The target is a gamma-butyrobetaine hydroxylase-like N-terminal domain-containing protein from an Opitutae bacterium, and the chain shown may be one domain of it.

Target sequence: MKTYAEPRPLGSSEFVPIRFVRYLDEEDVFEVEFDTRETYRVMHEAIRRANGLTGRAEVDSVWIDAELHAGFLVRYRDGEWADCAWDFVRESPGA

The site combines hydrophobic surface with acidic side chains. Strands supply Gly71 to Leu73 and Gly79 to Ala85, including Trp81. Loops add Glu14, Phe15, Asp65, Glu67, Leu68 and Ala70, and Trp86 and Asp87 lie close by.

The binder is a helical miniprotein of 81 residues.

Starting binder sequence: MSEEKRRKLKALIERAERLVKYMLKNGLDPEDVGRLADFVIRLLAYEYKPNYDEEEFEELMEDAAEFLEEVEEEVEEEARQ

Modelled complex:
């Protein structure tokens, strides 16, 4: 039996669970903290664009998925929804 | 969404979630873990959407299921070695 596996380099492609997310309405950004305590800011427009949303409805609520903490969902007041995964947050330009 | 499609969606999400948890516990392929986690979030959004593009949904379901099967086979092969 062969036990040698090459170590994978650490990087942004490795899954990191989200600890906390909040919407900052004045700046129109989402602040996301990972279990590593790293904090990222994601432009709301980037999330809209990735989700094919053209409307400008207000954010109603935001929550992190219960089982993996792998992303968050955004509910809008007009009934639309958006998703944002952990890797999208880490790859997004800063706000 | 029909009840049958909703049941299939929920089952696929749960299957993917279990695999991610197993792989994390055993320190398996972190790149595949990350991609599975991304699929879970994309699928999960469909549990809440009141309206959605049927073709987009079916394509996502197919892509996620295909990738999940590939990873499951990989994990099973590694367990036999």
């Amino acid at each position: 039996m062969k036990t040698y596996a090459e170590p994978r380099p650490l990087g942004s492609s490795e899954f990191v669970p989200i600890r906390f997310v909040r919407y900052l309405d004045e700046e129109d950004v989402f602040e996301v903290e990972f279990d590593t305590r790293e904090t990222y800011r994601v432009m709301h427009e980037a999330i809209r664009r990735a989700n094919g949303l053209t409307g400008r409805a207000e954010v109603d609520s935001v929550w992190i998925d219960a089982e993996l903490h792998a992303g968050f969902l955004v509910r809008y007041r007009d009934g639309e929804w958006a998703d944002c995964a952990w890797d999208f947050v880490r790859e997004s330009p800063g706000a | 969404m029909s009840e049958e499609k909703r049941r299939k969606l929920k089952a696929l999400i749960e299957r993917a979630e279990r695999l991610v948890k197993y792989m994390l516990k055993n320190g398996l392929d972190p790149e595949d873990v990350g991609r599975l986690a991304d699929f879970v979030i994309r699928l999960l959004a469909y549990e809440y959407k009141p309206n959605y593009d049927e073709e987009e949904f079916e394509e996502l379901m197919e892509d996620a299921a295909e990738f999940l099967e590939e990873v499951e086979e990989e994990v099973e092969e590694e367990a036999r070695q």

Its first two helices form the interface. Each trial mutates the incumbent, the best design so far. Every structure and every outcome here is computed by a structure prediction model; nothing has been measured in a laboratory.

## Trial 1

The variant is p.Lys21His/Gly34Ile/Asp38His. In the incumbent, binder Lys21 lies against target Glu67 and Leu68 and forms a salt bridge with Glu67. Gly34 makes a backbone hydrogen bond to Trp86, and Asp38 sits near Asp87, a like charge.

One would expect this variant to bind the target much more weakly than the incumbent, which is kept. The model finds no reliable placement for it, so no new contacts can be read. Loss of lysine's full positive charge beside Glu67 may contribute, but the three mutations cannot be separated.

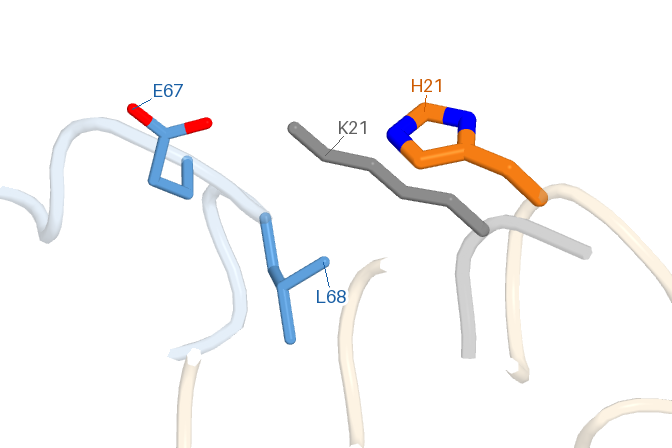
Binder mutation p.Lys21His near target Glu67 and Leu68, with the old side chain in gray, the new one in orange, target residues in blue, and the variant laid onto the earlier pose. Only one of the repeated predictions is pictured each time, with dashes for its possible hydrogen bonds; the text counts only contacts that most of the models share.

## Trial 2

The variant is p.Asp29Asn/Val40Phe. Binder Asp29, in a loop, has no steady target contact. Val40, on helix 2, rests on target Leu68.

The predicted effect on binding, judged against the incumbent, is a large reduction, and the incumbent stays. Phe40 keeps Leu68 and also reaches Asp65, while the neighboring Ile41 loses Ala70 and Asp83. The larger ring possibly crowds this part of the interface.

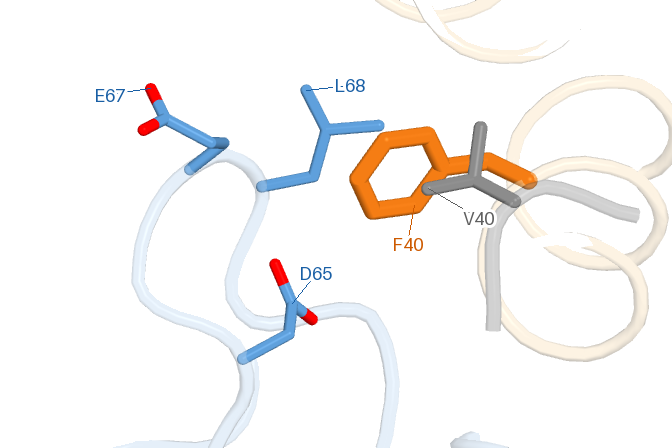
Binder mutation p.Val40Phe near target Asp65, Glu67 and Leu68.

## Trial 3

The variant is p.Arg42Asn/Tyr48Gln. Binder Arg42 makes only marginal contact with target Asp83. Tyr48 lies against Trp63, Leu73 and Trp81, and its backbone hydrogen-bonds to Trp81.

The paired mutation appears, by prediction, to impair binding severely, so the incumbent is unchanged. Asn42 is as marginal as Arg42 was. Gln48 retains only its packing against Trp81, and Leu44 loses Leu73. A likely reason is that polar glutamine suits this largely hydrophobic surface poorly.

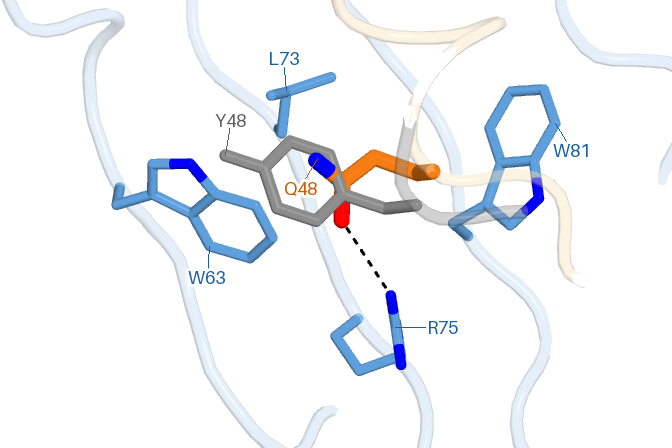
Binder mutation p.Tyr48Gln near target Trp63, Leu73, Arg75 and Trp81.

## Trial 4

The variant is p.Glu31Asp/Ile41Ala. Binder Glu31 forms a salt bridge with target Arg8. Ile41 sits centrally, touching Asp65, Ala70, Gly71, Asp83 and Ala85.

The prediction for this variant is plain: it binds the target worse, and the incumbent remains. Asp31 loses the salt bridge and only grazes Ser13. Ala41 keeps just Ala70 and Ala85, Leu44 loses Leu73, and the Tyr48 backbone hydrogen bond disappears. Alanine is probably too small to fill the space isoleucine occupied.

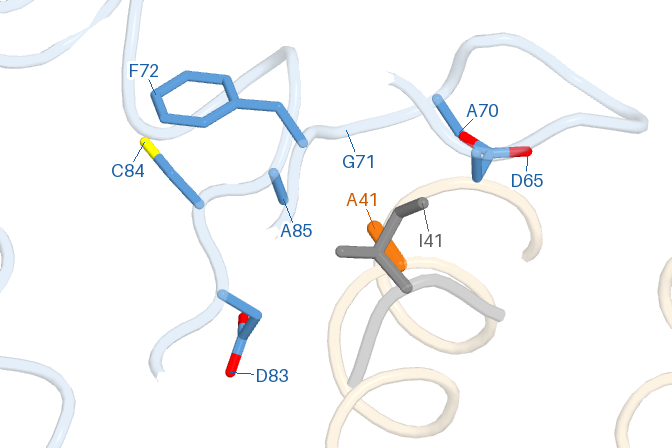
Binder mutation p.Ile41Ala near target Asp65, Ala70, Gly71, Phe72, Asp83, Cys84 and Ala85.

## Trial 5

The variant is p.Asp38Glu/Leu44Val. Binder Asp38 lies near like-charged target Asp87, and Leu44 packs against Asp65 and Leu73.

The calculations indicate that this pair strongly disfavors complex formation, and the incumbent is retained. The predicted pose shifts. Glu38 touches Ala85 but still faces Asp87, while Val44 has only slight contact with Leu73. Ile41 gains Leu73 but loses Ala70, and Lys21 no longer packs on Glu67. The shorter valine may simply reach less of the target.

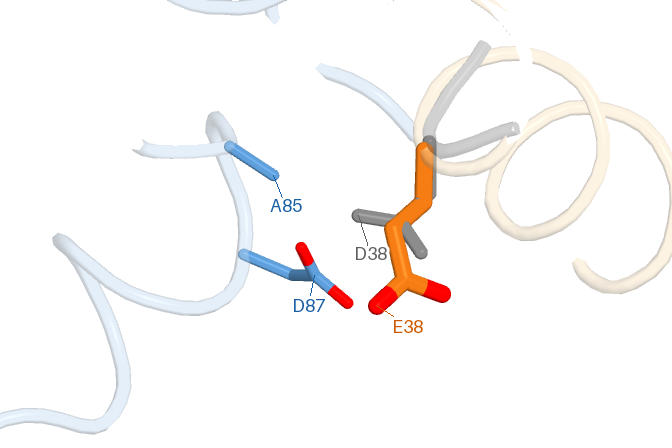
Binder mutation p.Asp38Glu near target Ala85 and Asp87.

## Trial 6

The variant is p.Lys21Tyr/Gly34Asp/Tyr48His. It replaces the lysine paired with target Glu67, the glycine whose backbone bonds to Trp86, and the tyrosine resting on Trp63, Leu73 and Trp81.

One would expect it to bind the target much more weakly than the incumbent, which stands. No dependable pose emerges, so the new contacts are unknown. Removing a positive charge at 21 and adding a negative one at 34 plausibly both count against binding an acidic site.

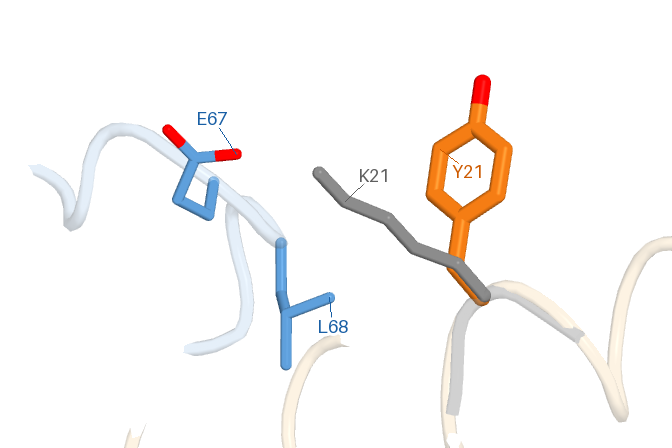
Binder mutation p.Lys21Tyr near target Glu67 and Leu68, with the variant laid onto the earlier pose.

## Trial 7

The variant is p.Lys21Asn/Asp29Ala/Ala37Glu. Binder Lys21 has its salt bridge to target Glu67, Asp29 has no steady contact, and Ala37 packs against Phe15.

The predicted effect, relative to the incumbent, is a large reduction, so nothing is carried forward. The model again fails to settle on a pose. One possible factor is Glu37, which would set a charge against the hydrophobic ring of Phe15.

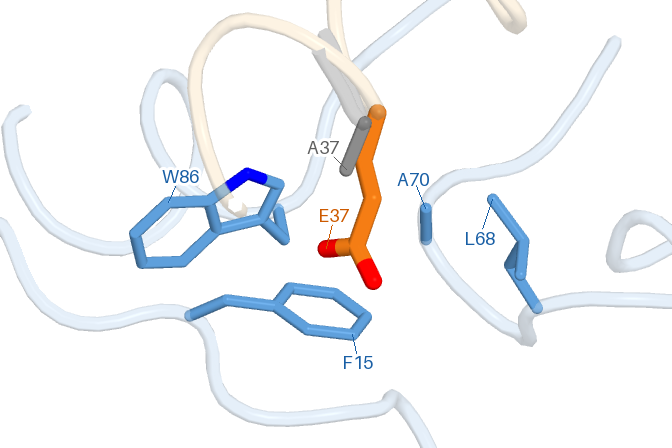
Binder mutation p.Ala37Glu near target Phe15, Leu68, Ala70 and Trp86, with the variant laid onto the earlier pose.

## Trial 8

The variant is p.Val20Glu/Tyr48Phe. Binder Val20 packs against target Leu68, and Tyr48 covers Trp63, Leu73 and Trp81.

This double mutation appears, by prediction, to impair binding severely, and the incumbent holds. Its placement is too uncertain to reveal contacts. Glu20 would bring a negative charge to hydrophobic Leu68, a plausible penalty, though Phe48 is not excluded as a cause.

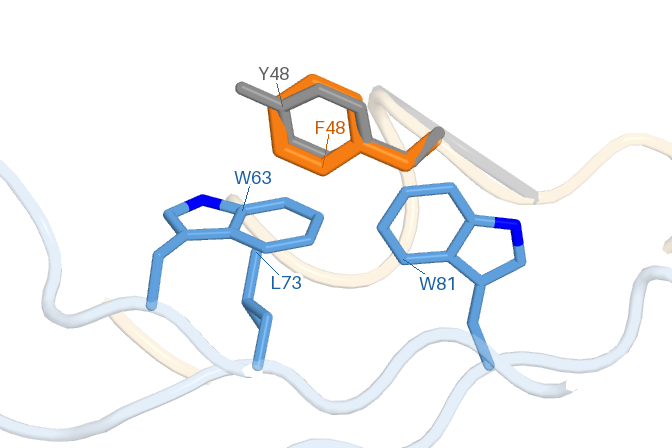
Binder mutation p.Tyr48Phe near target Trp63, Leu73 and Trp81, with the variant laid onto the earlier pose.

## Trial 9

The variant is p.Gly34Tyr/Val40Tyr. Binder Gly34 offers its backbone to target Trp86, and Val40 packs against Leu68.

The model's verdict is that this variant binds the target much worse, leaving the incumbent in place. No trustworthy pose is available. Two large side chains arrive where small ones sat, so crowding is a reasonable inference.

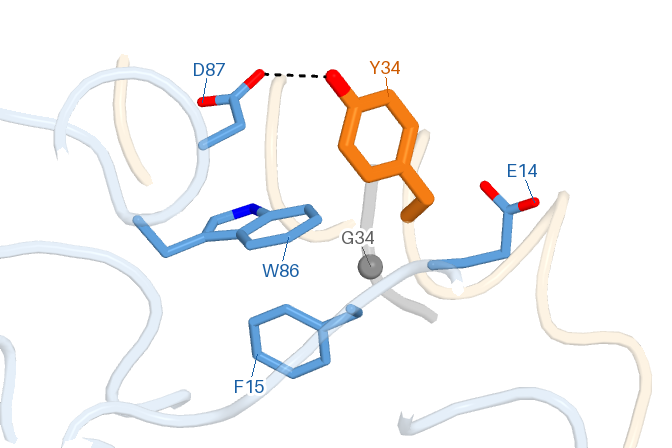
Binder mutation p.Gly34Tyr near target Glu14, Phe15, Trp86 and Asp87.

## Trial 10

The variant is p.Asp29Phe/Leu44Ile. Binder Asp29 makes no steady target contact, while Leu44 packs against target Asp65 and Leu73.

The calculations indicate that this pair favors complex formation, and it becomes the new incumbent. Phe29 still has no steady contact, and Ile44 keeps Asp65 but not Leu73. Ile41 gains Leu73 while losing Ala70 and Asp83, and Glu17 is no longer close to like-charged Glu67. These mixed changes do not clearly explain the gain.

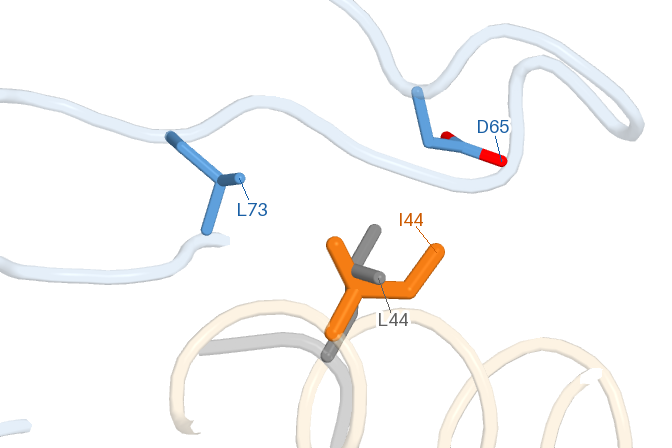
Binder mutation p.Leu44Ile near target Asp65 and Leu73.

## Trial 11

The variant is p.Asp38Phe/Ile41Leu/Ala45Glu. Binder Asp38 faces target Asp87, Ile41 now touches Asp65, Gly71, Leu73 and Ala85, and Ala45 packs against Asp83.

One would expect this variant to bind the target much more weakly than the incumbent, which is kept. Phe38 reaches Leu10, Gly11, Ala85 and Trp86, and Leu41 exchanges Leu73 for Asp83. However, Gly34 loses its hydrogen bond to Trp86. Glu45 lies close to Asp83, where repulsion between like charges may contribute.

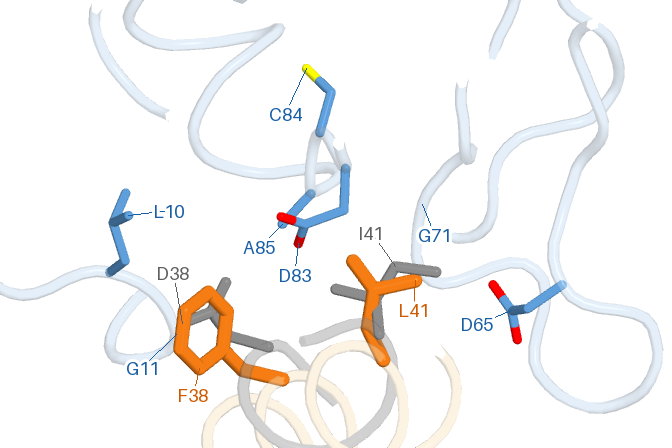
Binder mutations p.Ile41Leu and p.Asp38Phe near target Leu10, Gly11, Asp65, Gly71, Asp83, Cys84 and Ala85.

## Trial 12

The variant is p.Glu31His/Ile41Trp. In this incumbent, binder Glu31 only grazes target Ser13, and Ile41 holds its central position.

The predicted effect, judged against the incumbent, is a reduction, so the variant is set aside. His31 remains peripheral. Trp41 touches more residues, including Phe72, and hydrogen-bonds to Asp83. Yet the pose shifts: Gly34 loses its bond to Trp86, Ile44 loses Asp65, and Tyr48 loses Trp63. Tryptophan's bulk may displace its neighbors.

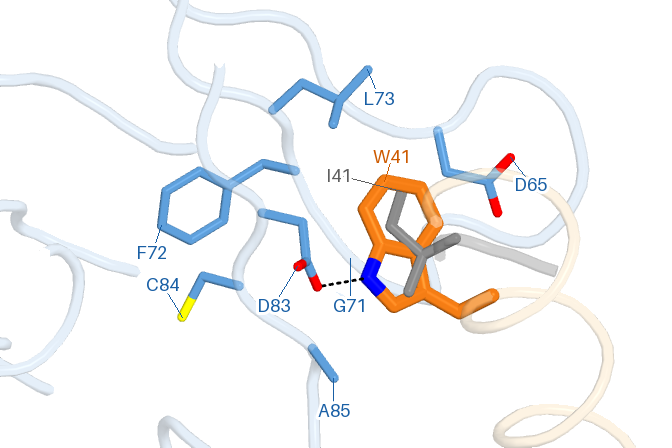
Binder mutation p.Ile41Trp near target Asp65, Gly71, Phe72, Leu73, Asp83, Cys84 and Ala85.

## Trial 13

The variant is p.Gly34Ala/Asp38Glu. Binder Gly34 makes the backbone hydrogen bond to target Trp86, and Asp38 lies near Asp87.

The pair appears, by prediction, to impair binding, and the incumbent stays. Ala34 packs against Phe15 and Trp86, but the hydrogen bond is gone, as is Tyr48's bond to Trp81. Glu38 still faces Asp87. Even a small added side chain at 34 may be too much.

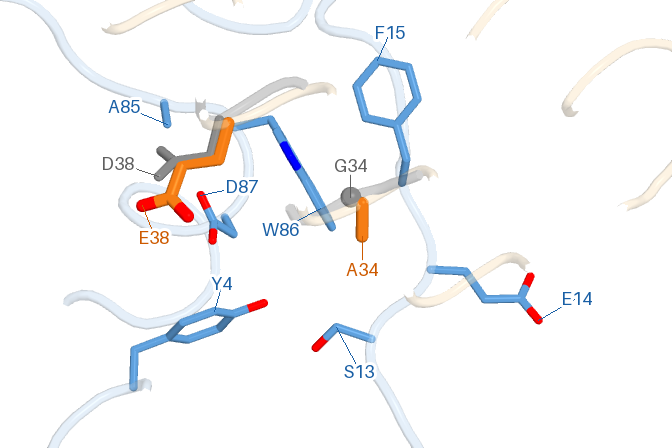
Binder mutations p.Asp38Glu and p.Gly34Ala near target Tyr4, Ser13, Glu14, Phe15, Ala85, Trp86 and Asp87.

## Trial 14

The variant is p.Glu17Lys/Asp38Ser. Binder Glu17 packs against target Glu67 and Leu68, and Asp38 lies near Asp87.

The prediction here is that the variant binds the target about the same, so the incumbent is not replaced. Lys17 forms a salt bridge with Glu67, and Ser38 hydrogen-bonds to Trp86 and Asp87. Meanwhile, Ile41 trades Leu73 for Ala70, and Ile44 loses Asp65. The better-matched polar contacts may be offset by these losses.

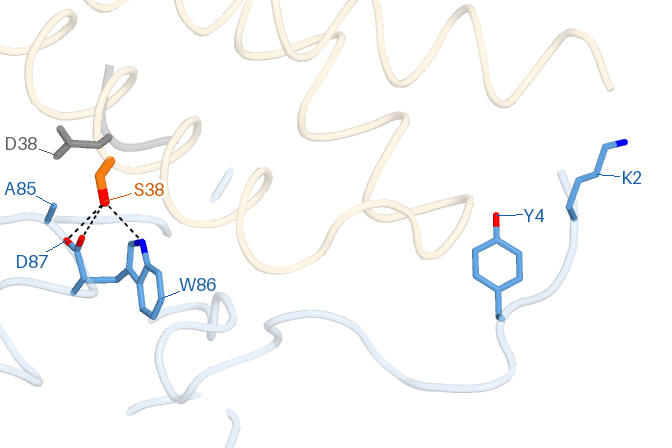
Binder mutation p.Asp38Ser near target Lys2, Tyr4, Ala85, Trp86 and Asp87.

## Trial 15

The variant is p.Val20Ile/Tyr48Phe/Leu68Ala. Binder Val20 packs against target Leu68, and Tyr48 covers Trp63, Leu73 and Trp81. The binder's own Leu68, on helix 3, has no steady target contact.

The calculations indicate that this combination strongly disfavors complex formation, and the incumbent is retained. The pose shifts. Ile20 keeps target Leu68, but Phe48 keeps only Trp81, Leu24 loses Phe15, and Ile44 loses Asp65. The contacts show a weakened interface without revealing which mutation is responsible.

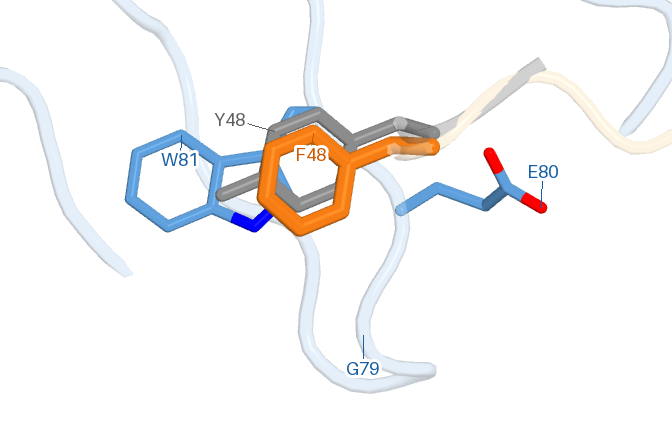
Binder mutation p.Tyr48Phe near target Gly79, Glu80 and Trp81, with the old binder laid onto the new pose.

## Trial 16

The variant is p.Asp38Tyr/Ile41Ser. Binder Asp38 lies near target Asp87, and Ile41 packs against Asp65, Gly71, Leu73 and Ala85.

One would expect this variant to bind the target more weakly than the incumbent, which remains. Tyr38 packs against Asp87, and Ser41 touches only Ala70 and Ala85. In a shifted pose, Arg42 and Lys49 gain salt bridges with Asp83, and Asn51 hydrogen-bonds to Glu80. Small, polar serine probably replaces isoleucine poorly, and the new polar contacts do not compensate.

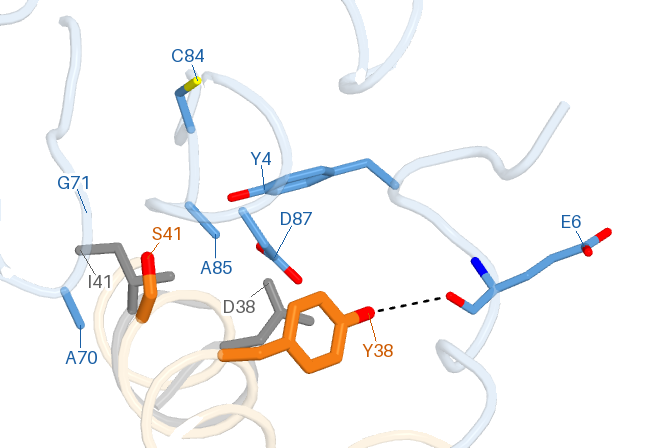
Binder mutations p.Ile41Ser and p.Asp38Tyr near target Tyr4, Glu6, Ala70, Gly71, Cys84, Ala85 and Asp87.

## Trial 17

The variant is p.Ile44Lys/Ala45Gly/Tyr48Val. Binder Ile44 packs against target Asp65, Ala45 against Asp83, and Tyr48 against Trp63, Leu73 and Trp81.

The predicted effect, judged against the incumbent, is an improvement, and the variant becomes the new incumbent. Lys44 keeps its packing on Asp65 and adds a salt bridge. Gly45 makes only slight contact, Val48 keeps Trp81 alone, and Ile41 loses Leu73. The opposite charges of Lys44 and Asp65 offer a likely reason, but the trial does not isolate that mutation.

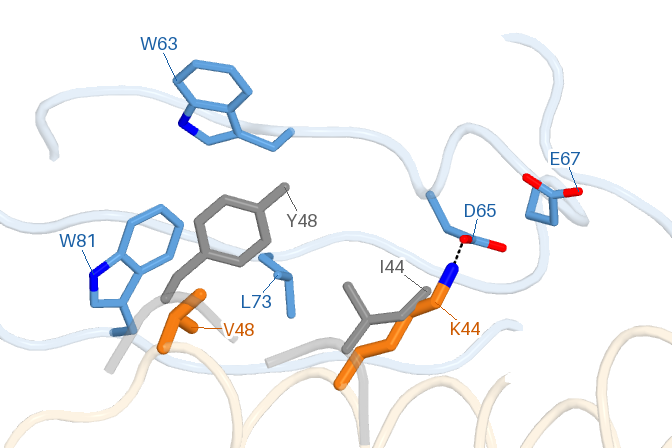
Binder mutations p.Tyr48Val and p.Ile44Lys near target Trp63, Asp65, Glu67, Leu73 and Trp81.

## What this target wants from a binder

The last incumbent is the overall best. It carries p.Asp29Phe/Leu44Lys/Ala45Gly/Tyr48Val relative to the start, and its predicted binding is far better.

Final binder sequence: MSEEKRRKLKALIERAERLVKYMLKNGLFPEDVGRLADFVIRLKGYEVKPNYDEEEFEELMEDAAEFLEEVEEEVEEEARQ

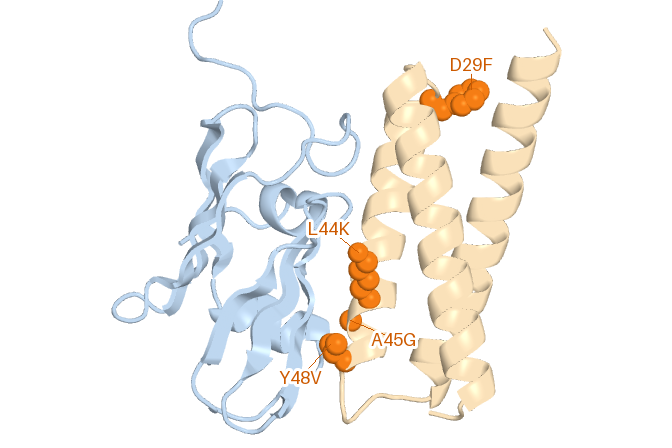
The whole final complex, with the target in pale blue, the binder in pale orange, and the side chains that differ from the start as orange spheres.

The predictions favor positive charge facing the acidic residues. Lys21 pairs with target Glu67, and all three replacements tried there came in much weaker variants. Lys44 pairs with Asp65, and Lys49 with Asp83. New negative charge is best avoided at 20, 34, 37 and 45.

They also favor a fitted hydrophobic center. Ile41 outlasted smaller, larger and polar substitutes, as well as leucine. Val20 and Val40 suit target Leu68, and Ala37 suits Phe15; aromatic residues at 40 fared badly. At 48, valine against Trp81 appears in the best design, whereas variants with glutamine, histidine or phenylalanine fell short.

Position 34 is best left as glycine, whose backbone bonds to Trp86. Position 38 seems to tolerate serine, while larger side chains there appeared only in weaker variants. Phe29 came with a gain, but its role is unexplained.

Every trial combined mutations, so these lessons describe patterns across variants, not proven effects of single residues.